# Mutations in an antibody Fv directed at a TfoX C-terminal domain-containing protein

The starting design is an antibody Fv modelled against a TfoX C-terminal domain-containing protein from Arsenicicoccus, where it sits across helical segments and an adjoining loop.

Target sequence: MTAESNHAKDVDKVSGSRARVEALPNIGPKLAAALRAVGVPDAETLRQRGSEAVWRDMREQGLFDDATSLQALEGAVRGVRWHDLDRGLRARLVEIATDPDHENGFAADAG

Starting design: VH: QVQLVQSGAEVKKPGASVKVSCKAFGYTFTDHAIHWVRQAPGQGLEWVGWILPKYGGTNYAQKFQGRVTMTRDTSISTAYMELSRLRSDDTAVYYCARRELVRGVAVGLAYWGQGTMVTVSS VL: DIQMTQSPSSVSASVGDRVTIACRASQSVGSKLNWYQQRPGKAPQLLIYAASSLQSGVPSRFSGSGSGTDFTLTINSLQPEDFATYYCQQSFSFDNTFGGGTKLEIK

A model of the two together, with the target as the first chain:
Amino acid sequence: MTAESNHAKDVDKVSGSRARVEALPNIGPKLAAALRAVGVPDAETLRQRGSEAVWRDMREQGLFDDATSLQALEGAVRGVRWHDLDRGLRARLVEIATDPDHENGFAADAG
Amino acid sequence: QVQLVQSGAEVKKPGASVKVSCKAFGYTFTDHAIHWVRQAPGQGLEWVGWILPKYGGTNYAQKFQGRVTMTRDTSISTAYMELSRLRSDDTAVYYCARRELVRGVAVGLAYWGQGTMVTVSS
Amino acid sequence: DIQMTQSPSSVSASVGDRVTIACRASQSVGSKLNWYQQRPGKAPQLLIYAASSLQSGVPSRFSGSGSGTDFTLTINSLQPEDFATYYCQQSFSFDNTFGGGTKLEIK
Repeated sequence: MTAESNHAKDVDKVSGSRARVEALPNIGPKLAAALRAVGVPDAETLRQRGSEAVWRDMREQGLFDDATSLQALEGAVRGVRWHDLDRGLRARLVEIATDPDHENGFAADAG
Repeated sequence: QVQLVQSGAEVKKPGASVKVSCKAFGYTFTDHAIHWVRQAPGQGLEWVGWILPKYGGTNYAQKFQGRVTMTRDTSISTAYMELSRLRSDDTAVYYCARRELVRGVAVGLAYWGQGTMVTVSS
Repeated sequence: DIQMTQSPSSVSASVGDRVTIACRASQSVGSKLNWYQQRPGKAPQLLIYAASSLQSGVPSRFSGSGSGTDFTLTINSLQPEDFATYYCQQSFSFDNTFGGGTKLEIK
């Protein structure tokens, strides 16, 4: 709408740094509860740890393990709806979520 | 081998609280959620909630919100479930349980404690 | 809150029979559906996870099928040790709800 859409950068920083994760795009009550359970109570923590690391923690705890949840977290980190993520990025996230070989923790723990 | 060992039977009056313990053996306690499931005499299984010991995060069934508290002590690999404002229909066997891990993904509840009978009577 | 409905609530059968037990979810749970066997006085034991995967040590006469809302546990050629109560459970939502159970009795 406005030509200064990147002033939303400051709004995003304020809304995101100490905000509860529910304030992020794609994060509903169920995903927010899972994030808190794995020690991610706010947007800053999610950004610091990154979508994939947090998603793997949730997967290992049986909370979420699907490609949509990984895309939701990546969208949240970037401040966009997950449907609006770049097509190539979405494909890569789906590959990560569905590839057994990307279970590095499982392979490292086989013993 | 994975083993979950629970505290002994409890008899309580209505209005009291009960705290059941679940000590874990044979795995790294902080790596896996502990679920609590109860079963009233002659009745089916009812999920109460879970706790993730690593971070202490919890999720409770809506029915128990405000009455149940799940905690843990990682130094002794023990999870706890406390249920307050007890009523006669809280009489049940309370189980702790842990999911199986298959290729890094938690699946069904494969490991169960022996159960703790909690009787609530006047 | 996802409600799980099992049918029948009880069934009588003979050794050697084939039995099916149904479980229906009030909304889709994908394949996140588990089956448990419980003998009287004992804790439940996991039989099937992810709708159709057998837990380690479970005899091949047990099988699970279905996805979404409709699931079935099948026991082929019943053995005496199979007379127990069976529960389904969805693990799609955080409130990991169980079905009401199906008691399998000797005819």

Numbering is sequential along each chain, and binder residues are marked VH or VL. VH W50, L52 and Y55 in CDR-H2 together cover target A37, V38, Q61 and L63, while the backbone of VH A33 hydrogen-bonds to target Q61. In CDR-H3, VH R99 hydrogen-bonds to the backbone of target G62, and VH V105 lies against target R59 and D65. VL K32 forms a salt bridge with target D65, and VL F94 rests on target K30, A33, A34, L63 and F64.

All structures and effects described here come from computation, not from experiment. Each trial is compared with the baseline, the best design up to that point.

## Trial 1: VH A33N

VH A33, whose backbone hydrogen-bonds to target Q61, becomes asparagine. The predicted effect is neutral, and the baseline stands. Asparagine keeps the bond, which needs no particular side chain, and adds contact with target Q61 to no evident benefit.

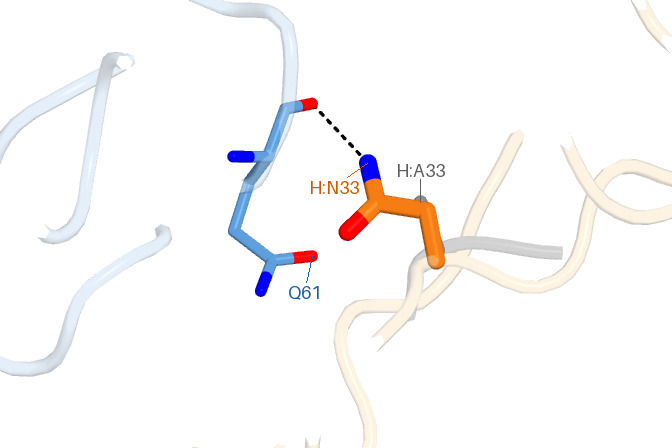
VH A33N beside target Q61, with the old side chain in gray, the new one in orange and the target in blue. Each close-up shows one of several predicted models, with close polar atoms joined by dashes; the text follows the consensus of the predictions, so the two can differ.

## Trial 2: VH L52H

Histidine replaces VH L52, which lies against target A37, Q61 and L63. The variant is expected to be a weaker binder and is set aside. It cannot be placed reliably on the target, but a polar ring plausibly suits this largely nonpolar patch less well than leucine.

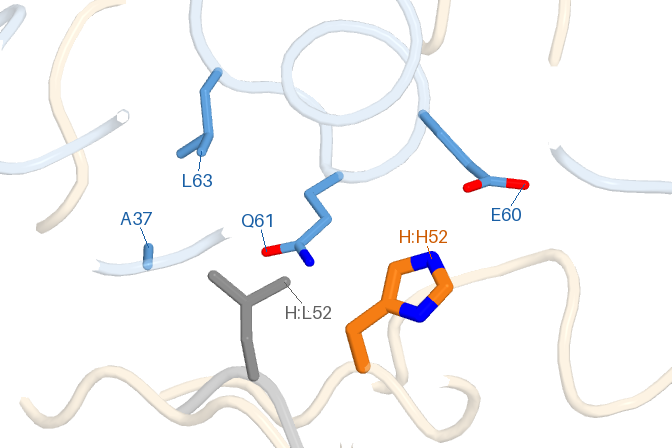
VH L52H with target A37, E60, Q61 and L63.

## Trial 3: VH R103I

VH R103 in CDR-H3, which has no consistent target contact, becomes isoleucine. The result is inferior by the score, so arginine stays. The variant's pose is uncertain, and the contacts do not explain the decline.

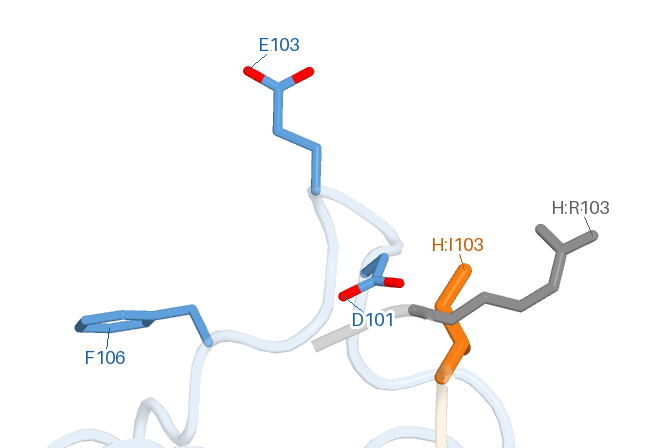
VH R103I with target D101, E103 and F106.

## Trial 4: VL F94V

Valine replaces VL F94, the CDR-L3 residue spanning target K30, A33, A34, L63 and F64. The mutation is expected to reduce affinity and is dropped. No dependable pose emerges; valine is probably too short to bridge the helix and loop as the aromatic ring does.

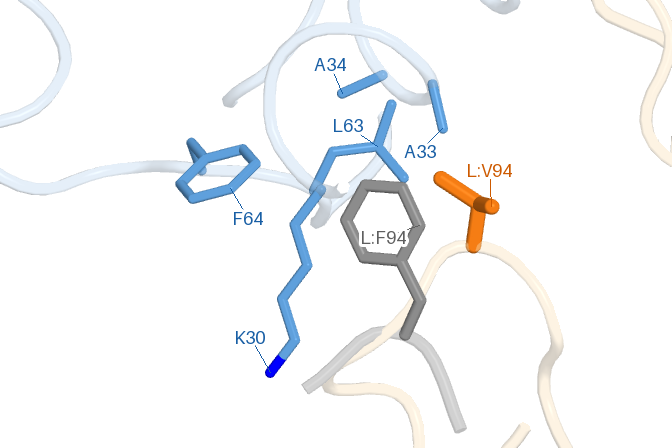
VL F94V with target K30, A33, A34, L63 and F64.

## Trial 5: VL F92G

VL F92 in CDR-L3, which only grazes target K30, becomes glycine. The predicted effect is positive, and the variant becomes the baseline. Glycine makes marginal contact with target G62, and VH V105 loses its contact with target D65. These changes do not account for the gain, though removing a bulky, little-used ring may let the loop settle more comfortably.

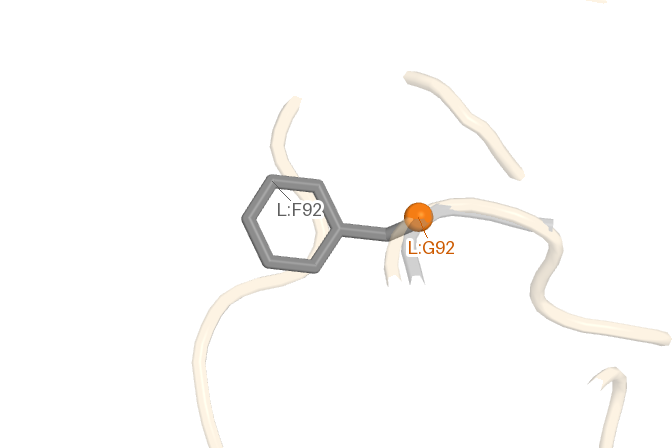
VL F92G, with the old binder superimposed on the new pose and no target residue near enough to draw.

## Trial 6: VH L52I

VH L52, now resting on target V38 and Q61, becomes isoleucine. This variant is far superior by the score and is carried forward. Isoleucine contacts target A37 and Q61. Elsewhere, VH Y55 gains contact with target A37, VH L101 with target E60, and VH R103 with target P100. Branching closer to the backbone preserves the nonpolar character and may seat both CDR-H2 and CDR-H3 more snugly.

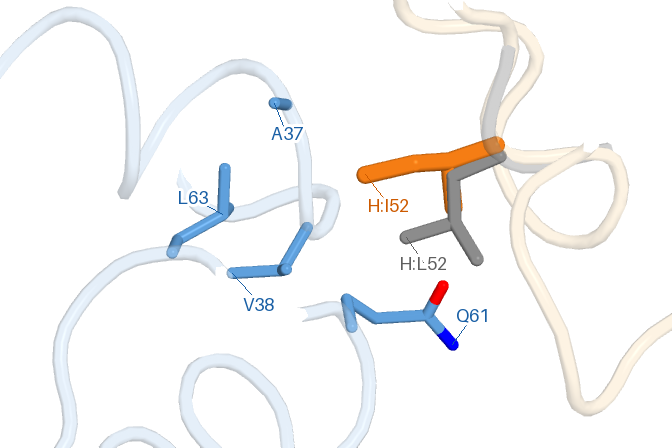
VH L52I with target A37, V38, Q61 and L63.

## Trial 7: VH L101Y

Tyrosine replaces VH L101, which leans on target E60 from CDR-H3. A weaker binder is expected, and leucine is retained. Tyrosine keeps the contact and hydrogen-bonds to the backbone of target E60. VH K54 also gains a salt bridge with target D57, and VH R99 a hydrogen bond to the backbone of target G62. However, VH R103 leaves target P100, and target R59 loses both its contact with VH V105 and its backbone hydrogen bond with VH A106. The larger ring seems to displace CDR-H3 at a cost the new bonds do not repay.

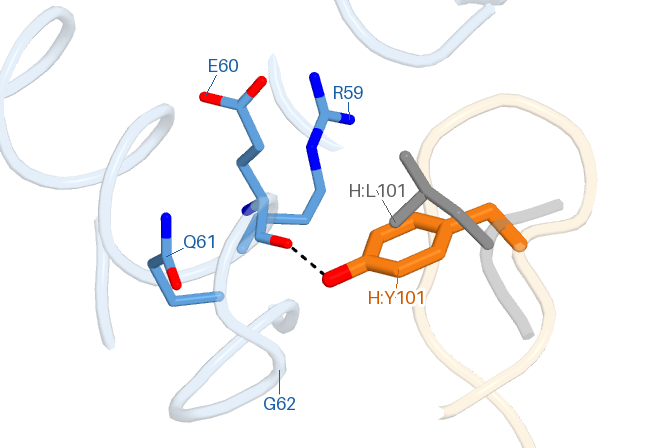
VH L101Y with target R59, E60, Q61 and G62.

## Trial 8: VH T30R

VH T30 in CDR-H1, in faint contact with target Q61, becomes arginine. Expected affinity is essentially unchanged, and the mutation is not kept. Arginine finds no stable partner on the target, which suggests a peripheral position.

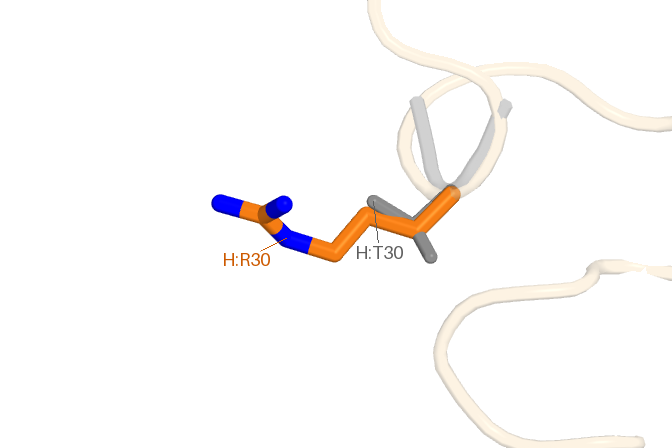
VH T30R, with no target residue near enough to draw.

## Trial 9: VH A33Y

Tyrosine replaces VH A33, still bonded through its backbone to target Q61. The predicted effect is strongly negative, so alanine remains. The variant has no reliable placement. Since alanine and asparagine are both accommodated, the likely problem is too little room for a large ring.

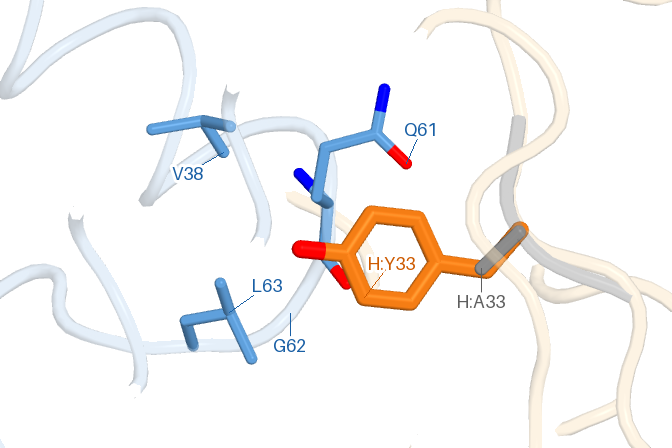
VH A33Y superimposed on the earlier design's pose, with target V38, Q61, G62 and L63.

## Trial 10: VH I52H

VH I52, in contact with target A37 and Q61, becomes histidine. The variant is expected to be a much weaker binder and is discarded. As in trial 2, histidine leaves the pose unresolved, supporting the inference that this site prefers an aliphatic side chain.

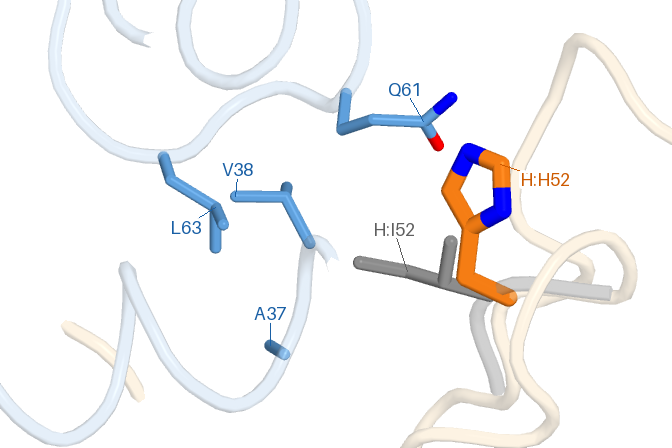
VH I52H superimposed on the earlier design's pose, with target A37, V38, Q61 and L63.

## Trial 11: VH L101P

Proline takes the place of VH L101, which contacts target E60. The variant is inferior by the score, and the baseline holds. Proline makes no lasting target contact, and the backbone hydrogen bond between VH A106 and target R59 disappears, as it does with tyrosine. Proline's constrained backbone probably alters the loop's shape.

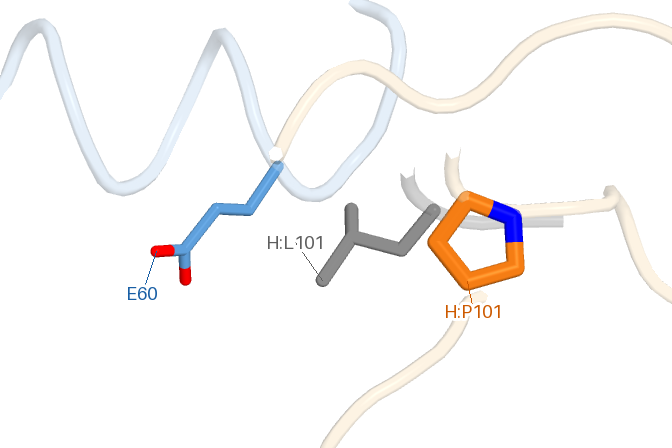
VH L101P with target E60.

## Trial 12: VH D31E

VH D31 in CDR-H1, whose backbone hydrogen-bonds to target Q61, becomes glutamate. The two designs are comparable by the score, and aspartate stays. Both the bond and the negative charge persist, so the extra side-chain length apparently matters little.

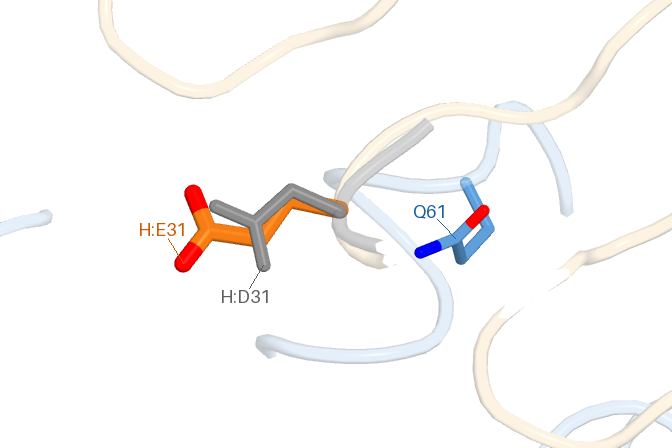
VH D31E with target Q61.

## Trial 13: VH L101N

Asparagine replaces VH L101 at its contact with target E60. The predicted effect is negligible, leaving the baseline in place. Asparagine only brushes target E60, but unlike tyrosine and proline it spares the bond between VH A106 and target R59. Preserving the loop's geometry thus appears more important than the direct contact.

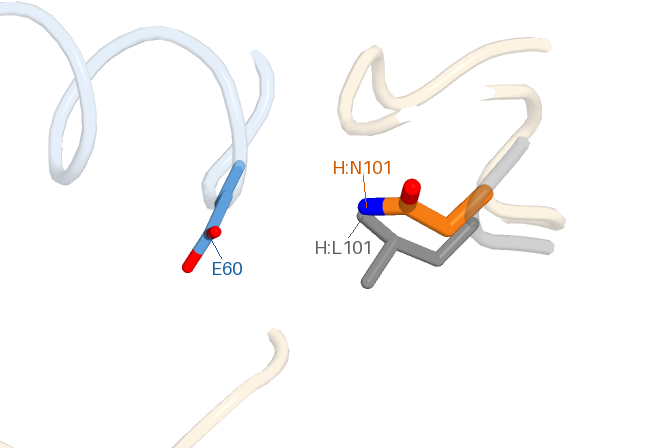
VH L101N with target E60.

## Trial 14: VH Y55V

Valine replaces VH Y55, which lies against target A37, V38, G39 and D57 and hydrogen-bonds to target R49 and D57. The variant is expected to bind about as well, and tyrosine is retained. Valine contacts only target A37. The contacts do not explain this tolerance, although exposed hydrogen bonds often yield little because water competes for them.

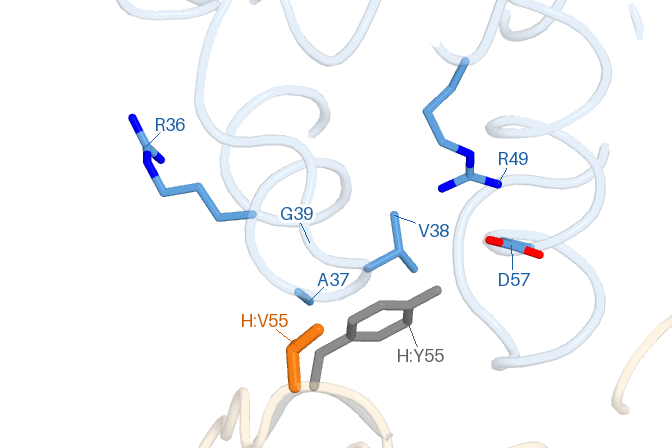
VH Y55V with target R36, A37, V38, G39, R49 and D57.

## Trial 15: VH V105A

VH V105, which rests on target R59, is shortened to alanine. Little change in affinity is expected, and the baseline is kept. Alanine still reaches target R59, while VH R103 gains packing and a salt bridge with target D101. A methyl group may suffice here, or the new interaction may offset a small loss.

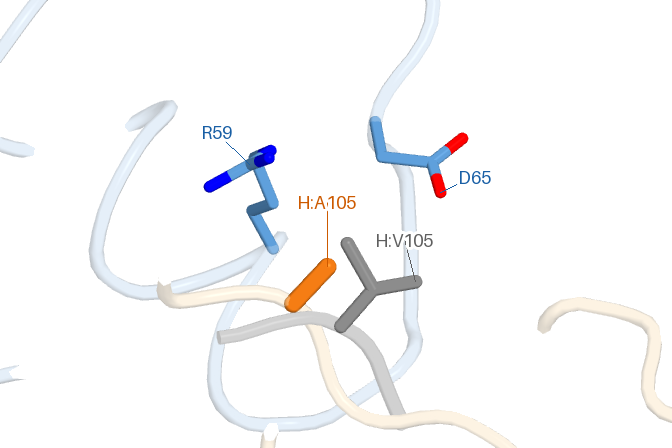
VH V105A with target R59 and D65.

## Trial 16: VH G57S

VH G57 in CDR-H2, which scarcely reaches target A37, becomes serine. The mutation is expected to enhance affinity and joins the baseline. Serine sits against target A37 and hydrogen-bonds to its backbone, while VH W50 and Y55 give up their contacts with that residue. The gain plausibly comes from a small hydroxyl side chain satisfying an exposed backbone group.

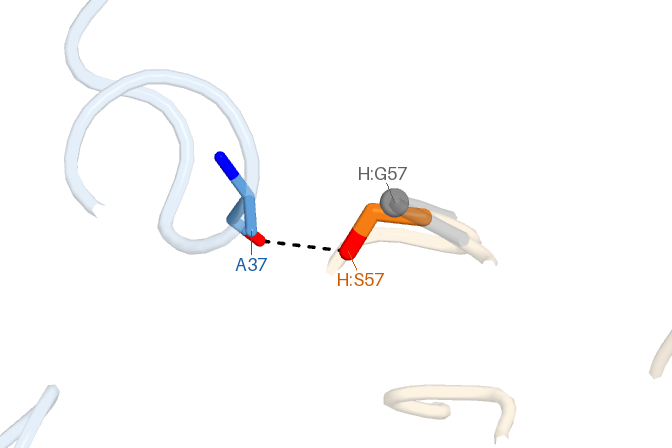
VH G57S with target A37.

## Trial 17: VH R99Y

Tyrosine replaces VH R99, now only in slight contact with target G62. The predicted effect is negative, and arginine stays. Tyrosine presses against target Q61 and G62, and the pose shifts. VH L101 gains contact with target R59, but VH D31 loses its bond to target Q61, and VH R103 and V105 no longer pack against target P100 and R59, respectively. The rigid ring appears to fit only by moving the binder.

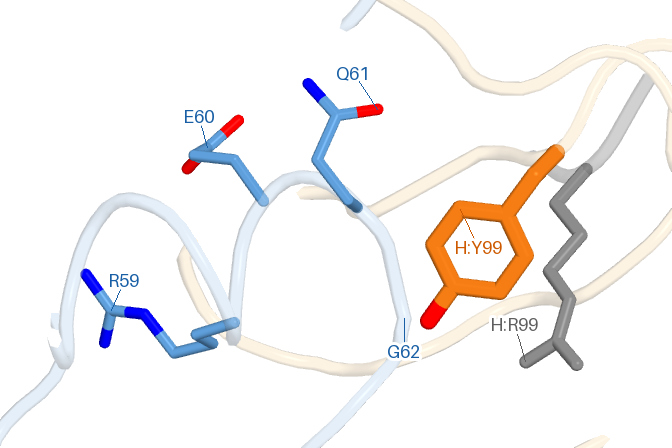
VH R99Y with target R59, E60, Q61 and G62.

## The design with VL F92G, VH L52I and VH G57S

The best design overall carries these three mutations. It is far superior to the start by the score, and its interface is predicted with confidence.

Final design: VH: QVQLVQSGAEVKKPGASVKVSCKAFGYTFTDHAIHWVRQAPGQGLEWVGWIIPKYGSTNYAQKFQGRVTMTRDTSISTAYMELSRLRSDDTAVYYCARRELVRGVAVGLAYWGQGTMVTVSS VL: DIQMTQSPSSVSASVGDRVTIACRASQSVGSKLNWYQQRPGKAPQLLIYAASSLQSGVPSRFSGSGSGTDFTLTINSLQPEDFATYYCQQSGSFDNTFGGGTKLEIK

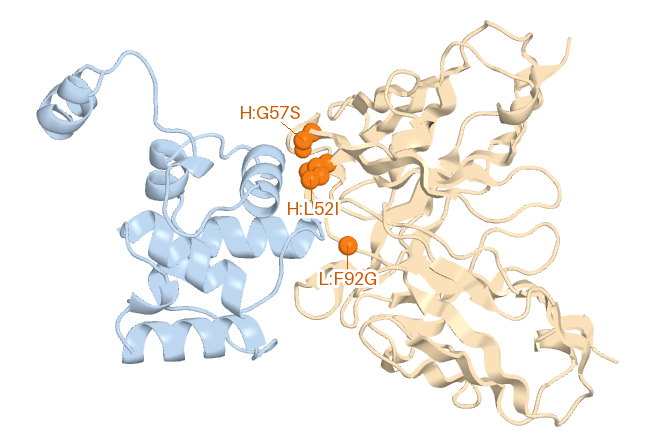
The final complex, with the target in pale blue, the binder in pale orange and the side chains that differ from the start as orange spheres.

## What the target wants from a binder

The predictions favor well-fitted nonpolar side chains around target A33 to V38 and Q61 to L63. At VH 52, isoleucine is preferred to leucine, and both to histidine. At VL 94, phenylalanine is preferred to valine and shares target L63 with VH W50. Small residues do well nearby: serine at VH 57 bonds to the backbone of target A37, and glycine is favored over phenylalanine at VL 92.

Backbone hydrogen bonds carry much of the remaining modelled interface, from VH D31 and A33 to target Q61 and from VH G104 and A106 to target R59. Basic side chains complement the acidic loop residues, with VL K32 meeting target D65 and VH R103 meeting target D101. VH 30, 31, 55 and 105 tolerate the substitutions tried.

The predictions argue against tyrosine at VH 33, 99 or 101, proline at VH 101, and isoleucine in place of VH R103. Overall, they favor side chains that leave CDR-H3 seated against target R59 over larger ones that add local contacts at its expense.